Biochemist: The target is a PIN domain-containing protein from Hyphomicrobiales, possibly just one domain of it: MTADSRIFVDTNVLIYARDGAAAEKRDVAALWLRRLVMQGRILINLQVLNELTRWVLRNEAVPLDIARTRIDELRRFGDAGLQAIHTANAWSVRERLGYQWFDCLLIAFASAEGCRYFLSEDMGHETRYGDLTIINPFRVDPDAFFKAN

The starting minibinder is: DIRREARRLVAEARREMERFPDPEAFAIAKMWILEGILERRGERELYREVRRALWRVVAEINRRRR

Structure prediction before any mutation:
């Protein structure tokens, strides 16, 4: 049994935790992030960081140096870039699951990193790709999840 | 009083940071969330005070753990 594997976090979970537009989802996403960080299990990558950068620049009126500082800090959760092998494997993800291409790249990355769980609202809850299981954070109580996992 | 509120938020966060091996990760996650919340409440100065204090706590913990 693989205990304490890192959990890959989709961009939208980090956005929900910061954006007040849907307060209930914000509070749930914030609780997930707190639990992930407390256990040292959070993982993101450079694609997530770039998506967050675009979101900040489009949705927040902050100077560029402030935006850069915010994103640079998040690199502590992971900043690895995609390699050609991730792109090659993403074709297999696309064939099996049919998700949009950039989501296939994230799943291929998380699988290659040995993640058991992938946290995302936009993909099918409890869908599997190899040993990776997709979890919708808004359908699972984080406190219950971390007690069992 | 903004300074009293900042001290309260920092003391709460410090207790959690002391318990875990990566206080920087905790502070970063906390500040990402708090900036969104406090900005919408018009509490930008409170956010700045909390941010400054949390980074001081991180530095203090890191010095102790060397």
């Amino acid at each position: 049994m693989t205990a304490d594997s890192r959990i890959f976090v989709d961009t939208n979970v980090l956005i929900y935790a910061r954006d007040g537009a849907a307060a209930e989802k914000r509070d749930v996403a914030a609780l997930w992030l707190r639990r992930l960080v407390m256990q040292g299990r959070i993982l993101i990558n450079l694609q997530v960081l770039n998506e967050l950068t675009r979101w900040v620049l489009r949705n927040e009126a902050v100077p560029l140096d402030i935006a850069r500082t915010r994103i640079d800090e998040l690199r502590r959760f992971g900043d690895a870039g995609l390699q050609a092998i991730h792109t090659a494997n993403a074709w297999s993800v696309r064939e099996r699951l049919g998700y949009q291409w950039f989501d296939c790249l994230l799943i291929a990355f998380a699988s290659a990193e040995g993640c058991r769980y992938f946290l995302s609202e936009d993909m099918g809850h409890e869908t599997r790709y190899g040993d990776l299981t997709i979890i919708n954070p808004f359908r699972v109580d984080p406190d219950a999840f971390f007690k069992a996992n | 009083d903004i300074r009293r509120e900042a001290r309260r938020l920092v003391a709460e966060a410090r207790r959690e940071m002391e318990r875990f091996p990566d206080p920087e990760a905790f502070a970063i996650a906390k500040m990402w969330i708090l900036e969104g919340i406090l900005e919408r409440r018009g509490e930008r100065e409170l956010y700045r005070e909390v941010r400054r204090a949390l980074w001081r706590v991180v530095a203090e913990i890191n010095r102790r753990r060397r």

Structural biologist: All structures and binding effects here are model predictions, so experiments might show something different.

Biochemist: What happens with binder Glu24 to Arg and Ala29 to Phe? Both sit in helix 2, where Glu24 forms a salt bridge with target Arg76 and Ala29 grazes target Val37 and Phe77.

Structural biologist: Predicted stability is essentially unchanged, so the starting design remains the parent sequence, our best so far. Arg24 still lies against Arg76, and Phe29 reaches target Ala30, Leu33, Arg34 and Val37. The extra packing brings no net gain.

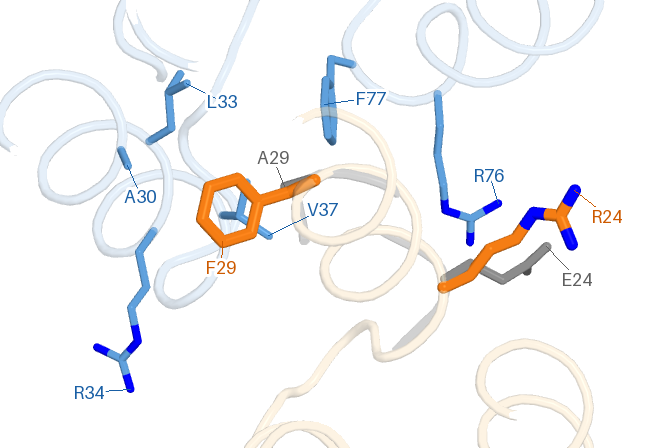
Binder Glu24 to Arg and Ala29 to Phe near target Arg76, Leu33, Arg34 and Val37, with old side chains gray, new ones orange and target residues blue. Dashes in these pictures mark polar contacts in a single prediction; the text follows the consensus of the predictions, so the two can differ.

Biochemist: What about binder Glu35 to Leu with Gly36 to Asp? In helix 2, Glu35 makes salt bridges to target Arg18 and Arg70, while Gly36 just brushes Arg18.

Structural biologist: This variant is predicted to destabilize the complex severely and is dropped. The binder finds no reliable placement. Leucine cannot pair with the two arginines, a likely cause, though Asp36 may contribute.

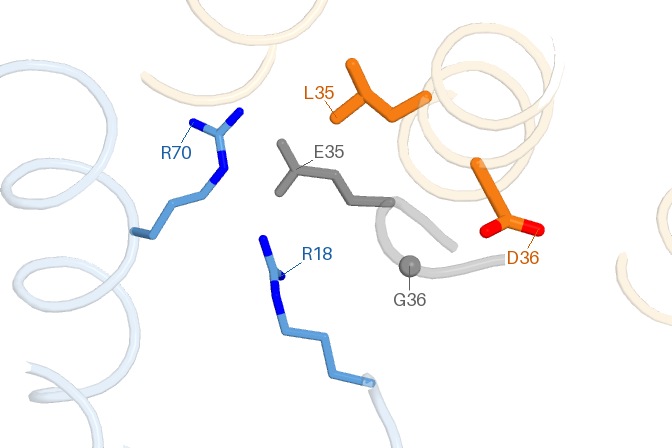
Binder Glu35 to Leu and Gly36 to Asp, overlaid on the parent's pose beside target Arg18 and Arg70.

Biochemist: Binder Asp22, in the loop before helix 2, forms a salt bridge with target Arg76. How does Asp22 to Trp fare?

Structural biologist: It is predicted to destabilize the complex, so Asp22 stays. Tryptophan rests against target Gly40 instead, and binder Arg40 loses its hydrogen bond to the backbone of target Arg18. The new packing probably cannot repay the lost charge pair.

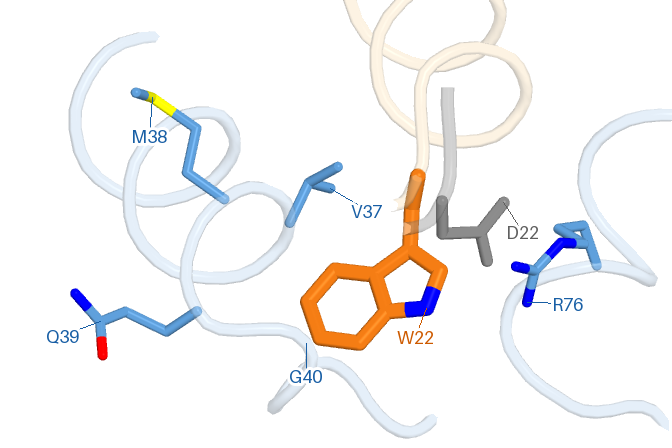
Binder Asp22 to Trp, with target Met38, Gly40 and Arg76.

Biochemist: And binder Glu24 to Arg alone, at that other salt bridge to target Arg76?

Structural biologist: That is predicted to stabilize the complex, and it becomes the parent sequence. Arg24 lies against Arg76 despite their like charges, so local contacts don't explain the gain. Elsewhere, binder Phe20 reaches target Val37. Binder Arg40 trades its hydrogen bond to target Arg18 for a salt bridge with target Asp19 and no longer crowds target Arg26, which may help. By comparison, Phe29 seems to have offset the benefit earlier.

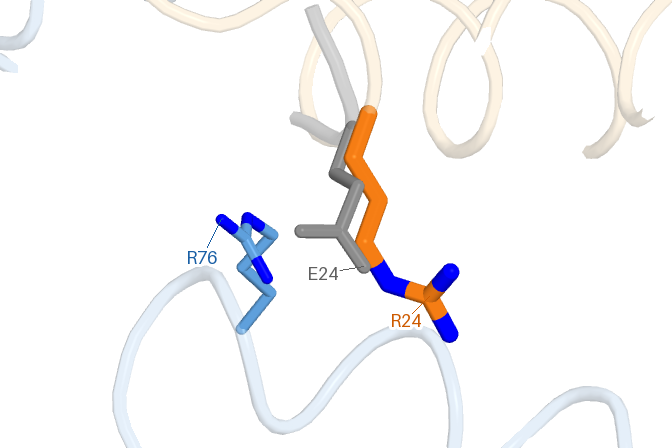
Binder Glu24 to Arg beside target Arg76.

Biochemist: Take binder Ile33 to Leu with Tyr47 to His. Ile33, in helix 2, nestles against target Ala17 and Ala30; Tyr47, in helix 3, skims target Arg70.

Structural biologist: The pair is predicted to destabilize the complex and is discarded. Leu33 keeps Ala30 but exchanges Ala17 for target Arg26, while His47 stays marginal. Isoleucine's branching may suit the two alanines better, but the replacements aren't separated.

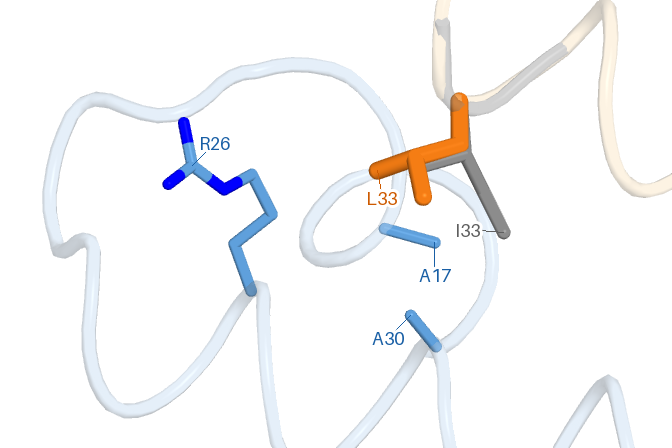
Binder Ile33 to Leu among target Ala17, Arg26 and Ala30.

Biochemist: How about binder Arg24 to Asp with Trp32 to Tyr? Arg24 leans on target Arg76. Trp32, in helix 2, contacts target Arg18, Leu52 and Leu74, and hydrogen-bonds to Arg18 and the backbone of target Leu14.

Structural biologist: Destabilization is predicted, so the parent sequence stands. Tyr32 preserves those interactions, Asp24 touches Arg76 without a salt bridge, and binder Ile33 loses target Ala17. The smaller ring may fill the site less well, or losing Arg24 may be the cost.

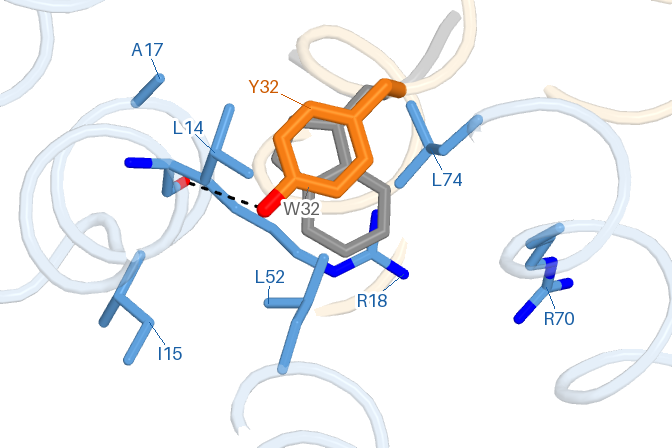
Binder Trp32 to Tyr, with target Leu14, Arg18, Leu52 and Leu74.

Biochemist: What of binder Asp22 to Asn with Glu35 to Leu? Asp22 pairs with target Arg76, and Glu35 with target Arg18 and Arg70.

Structural biologist: They are predicted to destabilize the complex greatly, and neither is kept. Both new residues lack stable target contacts. Binder Trp32 gains packing on target Leu14 and Val56, but that apparently cannot make up for removing two negative charges from an arginine-rich surface.

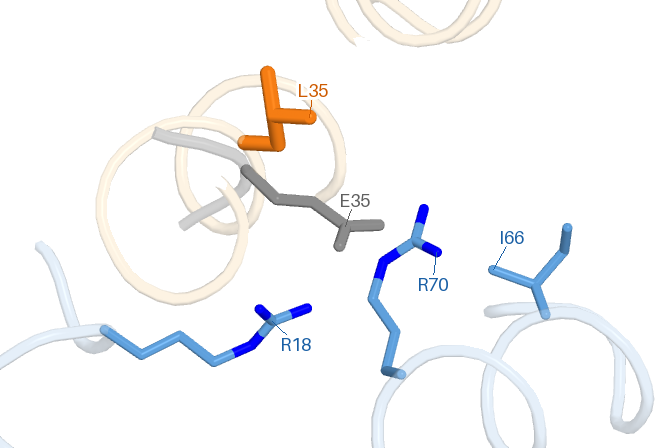
Binder Glu35 to Leu near target Arg18, Ile66 and Arg70.

Biochemist: Binder Met31 and Glu39, both in helix 2, have no lasting contact with the target. What do Met31 to Leu and Glu39 to Arg do?

Structural biologist: Together they are predicted to stabilize the complex, and both enter the parent sequence. Arg39 forms a salt bridge with Glu60 in a target loop, although it also approaches the positive target Arg18 and binder Trp32 loses target Leu52. The bridge is a plausible reason, but Leu31, still without target contacts, could help by supporting the helix.

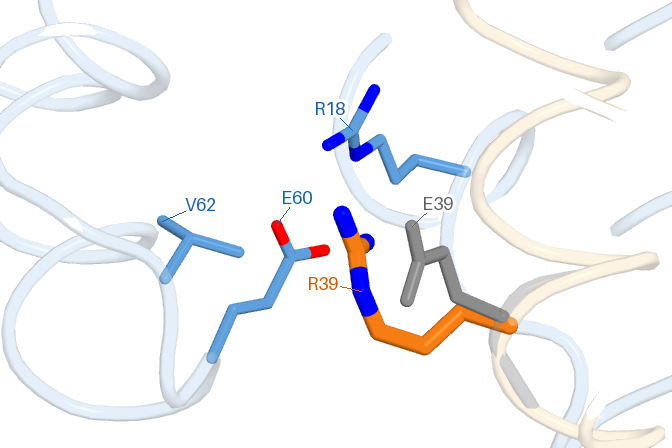
Binder Glu39 to Arg, with target Arg18, Glu60 and Val62.

Biochemist: Consider binder Ile33 to Arg with Arg51 to Lys. Ile33 covers target Ala17 and Ala30. Arg51, in helix 3, lies along target Arg70 and forms a salt bridge with target Glu73.

Structural biologist: The prediction is a much less stable complex, so we keep the parent sequence. The binder shifts, Arg33 retains only Ala30, and Lys51 loses steady contact. A long, charged side chain probably suits the alanine patch poorly, and lysine may be too short to hold Glu73.

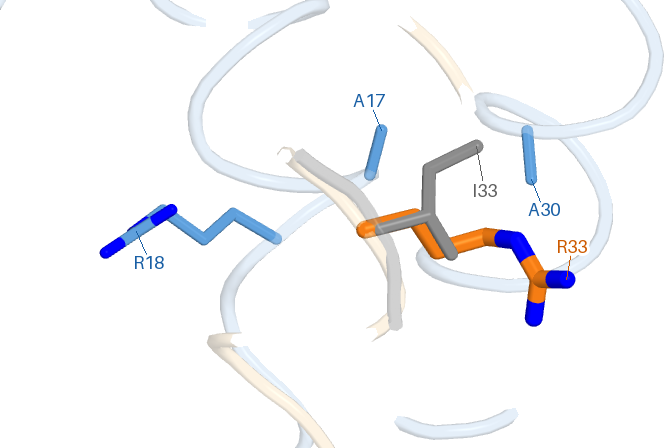
Binder Ile33 to Arg beside target Ala17, Arg18 and Ala30.

Biochemist: Suppose we take binder Asp22 to Asn and Glu35 to Gln, at the salt bridges to target Arg76 and to target Arg18 and Arg70, respectively?

Structural biologist: That is predicted to destabilize the complex sharply and is set aside. No dependable binding arrangement emerges. Amides keep roughly the shape of the acids, which suggests that charge matters at one or both positions.

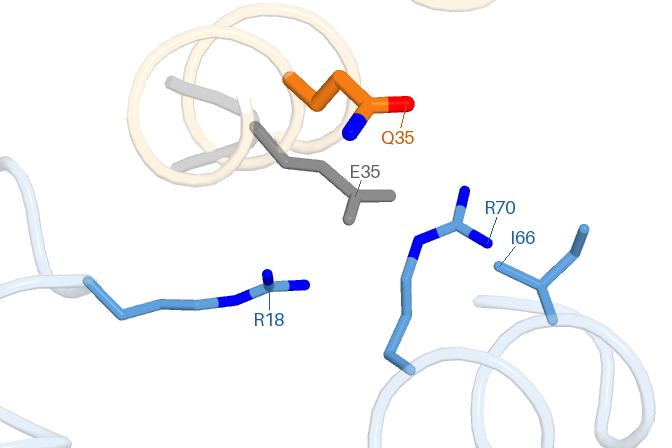
Binder Glu35 to Gln, superimposed on the parent's pose near target Arg18, Ile66 and Arg70.

Biochemist: And binder Ile33 to Leu with Arg51 to Ala? Ile33 touches target Ala17 and Ala30, and Arg51 touches target Arg70 and Glu73.

Structural biologist: Predicted stability falls, leaving the parent sequence in place. Leu33 again swaps Ala17 for target Arg26, and Ala51 holds nothing on the target. Both Leu33 variants do worse, which casts suspicion on it, but losing the Glu73 bridge could also explain this one.

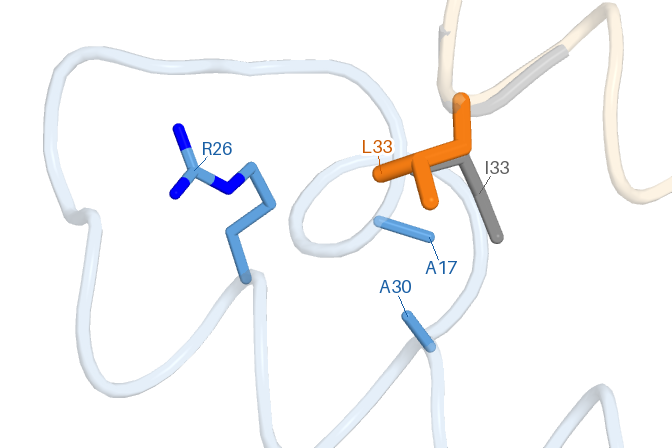
Binder Ile33 to Leu, with target Ala17, Arg26 and Ala30.

Biochemist: What follows from binder Ala29 to Val with Glu35 to Leu? Ala29 lightly meets target Val37 and Phe77, while Glu35 bridges target Arg18 and Arg70.

Structural biologist: A large destabilization is predicted, and the variant goes no further. Val29 packs against Val37 and Phe77, but Leu35 merely rests on Arg70. The binder moves, and its Arg39 loses target Glu60. Added hydrophobic contact seems unable to replace Glu35's charge pairs.

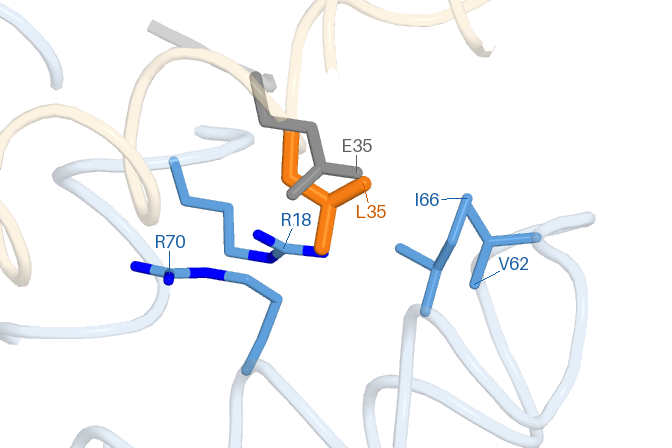
Binder Glu35 to Leu among target Arg18, Val62, Ile66 and Arg70.

Biochemist: In helix 2, binder Ile28 contacts target Glu73, Leu74, Arg76 and Phe77, and binder Ile37 contacts target Arg26. What about Ile28 to Asn with Ile37 to Asp?

Structural biologist: The complex is predicted to be about as stable as before, so the parent sequence is retained. Asn28 packs only on Glu73 but hydrogen-bonds to its backbone, and Asp37 just grazes target Arg18. Binder Trp32 regains target Leu52, and binder Arg40 regains its hydrogen bond to Arg18. These gains may balance the lost packing.

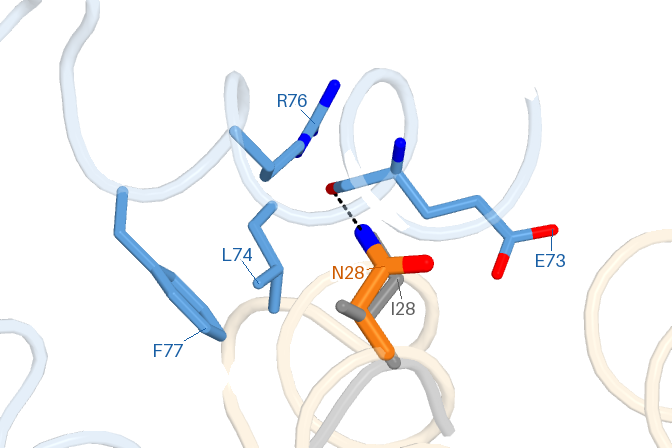
Binder Ile28 to Asn, with target Glu73, Leu74, Arg76 and Phe77.

Biochemist: What does binder Glu35 to Gln do by itself, at the salt bridges with target Arg18 and Arg70?

Structural biologist: Even alone, it is predicted to destabilize the complex severely, so Glu35 stays. The binder has no convincing docked position. Since glutamine is nearly the same size, the negative charge is probably what anchors it here, which fits every variant lacking Glu35.

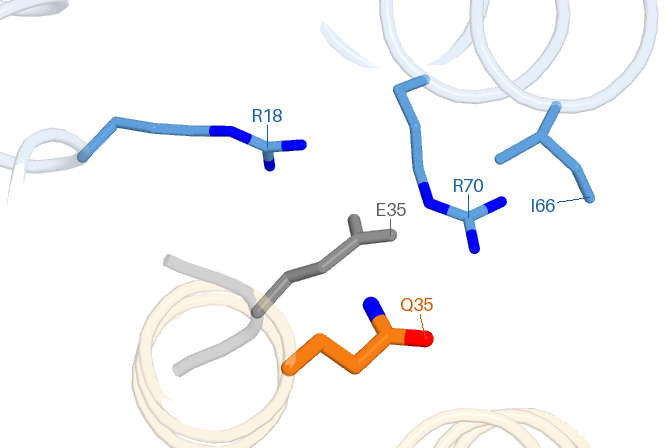
Binder Glu35 to Gln, placed on the parent's pose with target Arg18, Ile66 and Arg70.

Biochemist: How do binder Arg24 to Glu and Arg51 to Asp fare? Arg24 lies against target Arg76, and Arg51 against target Arg70 while pairing with target Glu73.

Structural biologist: They are predicted to destabilize the complex and aren't carried forward. Yet Glu24 forms a salt bridge with Arg76, and Asp51 forms one with Arg70 in place of the Glu73 pair. These contacts don't explain the decline. Glu24 does undo an earlier gain, so Asp51 need not be responsible.

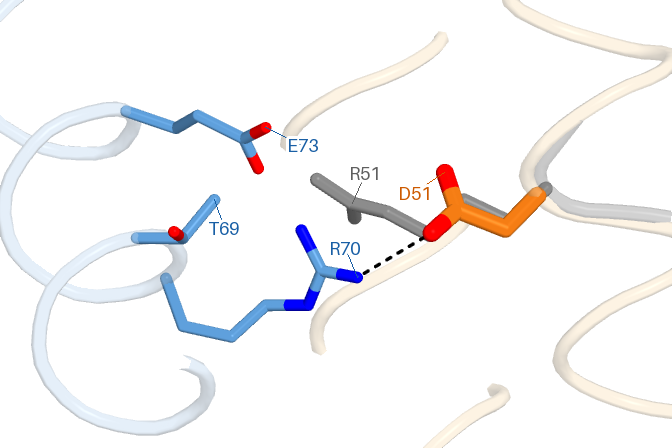
Binder Arg51 to Asp near target Thr69, Arg70 and Glu73.

Biochemist: What about binder Ala29 to Tyr with Ile61 to Thr? Ala29 only brushes target Val37 and Phe77, and Ile61, in helix 3, has no persistent target contact.

Structural biologist: This pair is predicted to stabilize the complex and becomes the parent sequence. Tyr29 spreads across target Leu33, Arg34, Val37 and Phe77, while Thr61 makes no steady contact. In the binder's loop, Phe20 gains target Arg34 and Pro21 gains target Met38. Filling this largely hydrophobic patch may help, but Phe29 gave no gain, so ring size alone is insufficient and Thr61 may contribute.

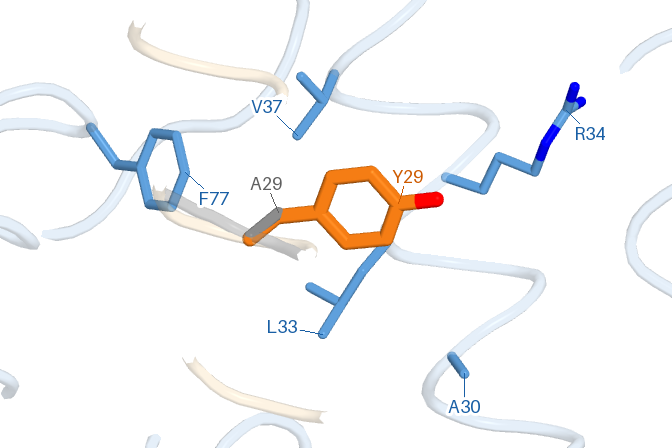
Binder Ala29 to Tyr, with target Leu33, Arg34, Val37 and Phe77.

Biochemist: Which design is best overall?

Structural biologist: That last variant, carrying Arg24, Tyr29, Leu31, Arg39 and Thr61, is predicted to form a far more stable complex than the start. Its sequence is: DIRREARRLVAEARREMERFPDPRAFAIYKLWILEGILRRRGERELYREVRRALWRVVAETNRRRR

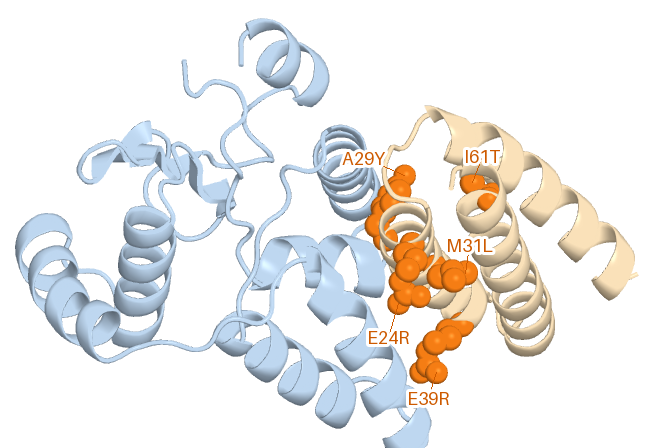
The final complex, with the target pale blue, the binder pale orange and side chains differing from the start as orange spheres.

Biochemist: So what does this target want from a binder?

Structural biologist: Above all, the predictions favor binder Glu35, pairing with target Arg18 and Arg70. Around it, helix 2 carries most of the interface: Trp32 against target Arg18 and Leu74, Ile33 on target Ala17 and Ala30, and Tyr29 over target Val37 and Phe77. These sites appear to suit aromatic or hydrophobic side chains, though their replacements all came in pairs.

At the edges, the predictions favor binder Asp22 and Arg24 beside target Arg76, and, more tentatively, Arg39 near target Glu60 and Arg51 pairing with target Glu73. Binder positions 28 and 37 tolerate polar residues together. They argue against neutralizing position 35, putting tryptophan at 22 or, less certainly, adding charge at 33, and against assuming that every extra salt bridge helps.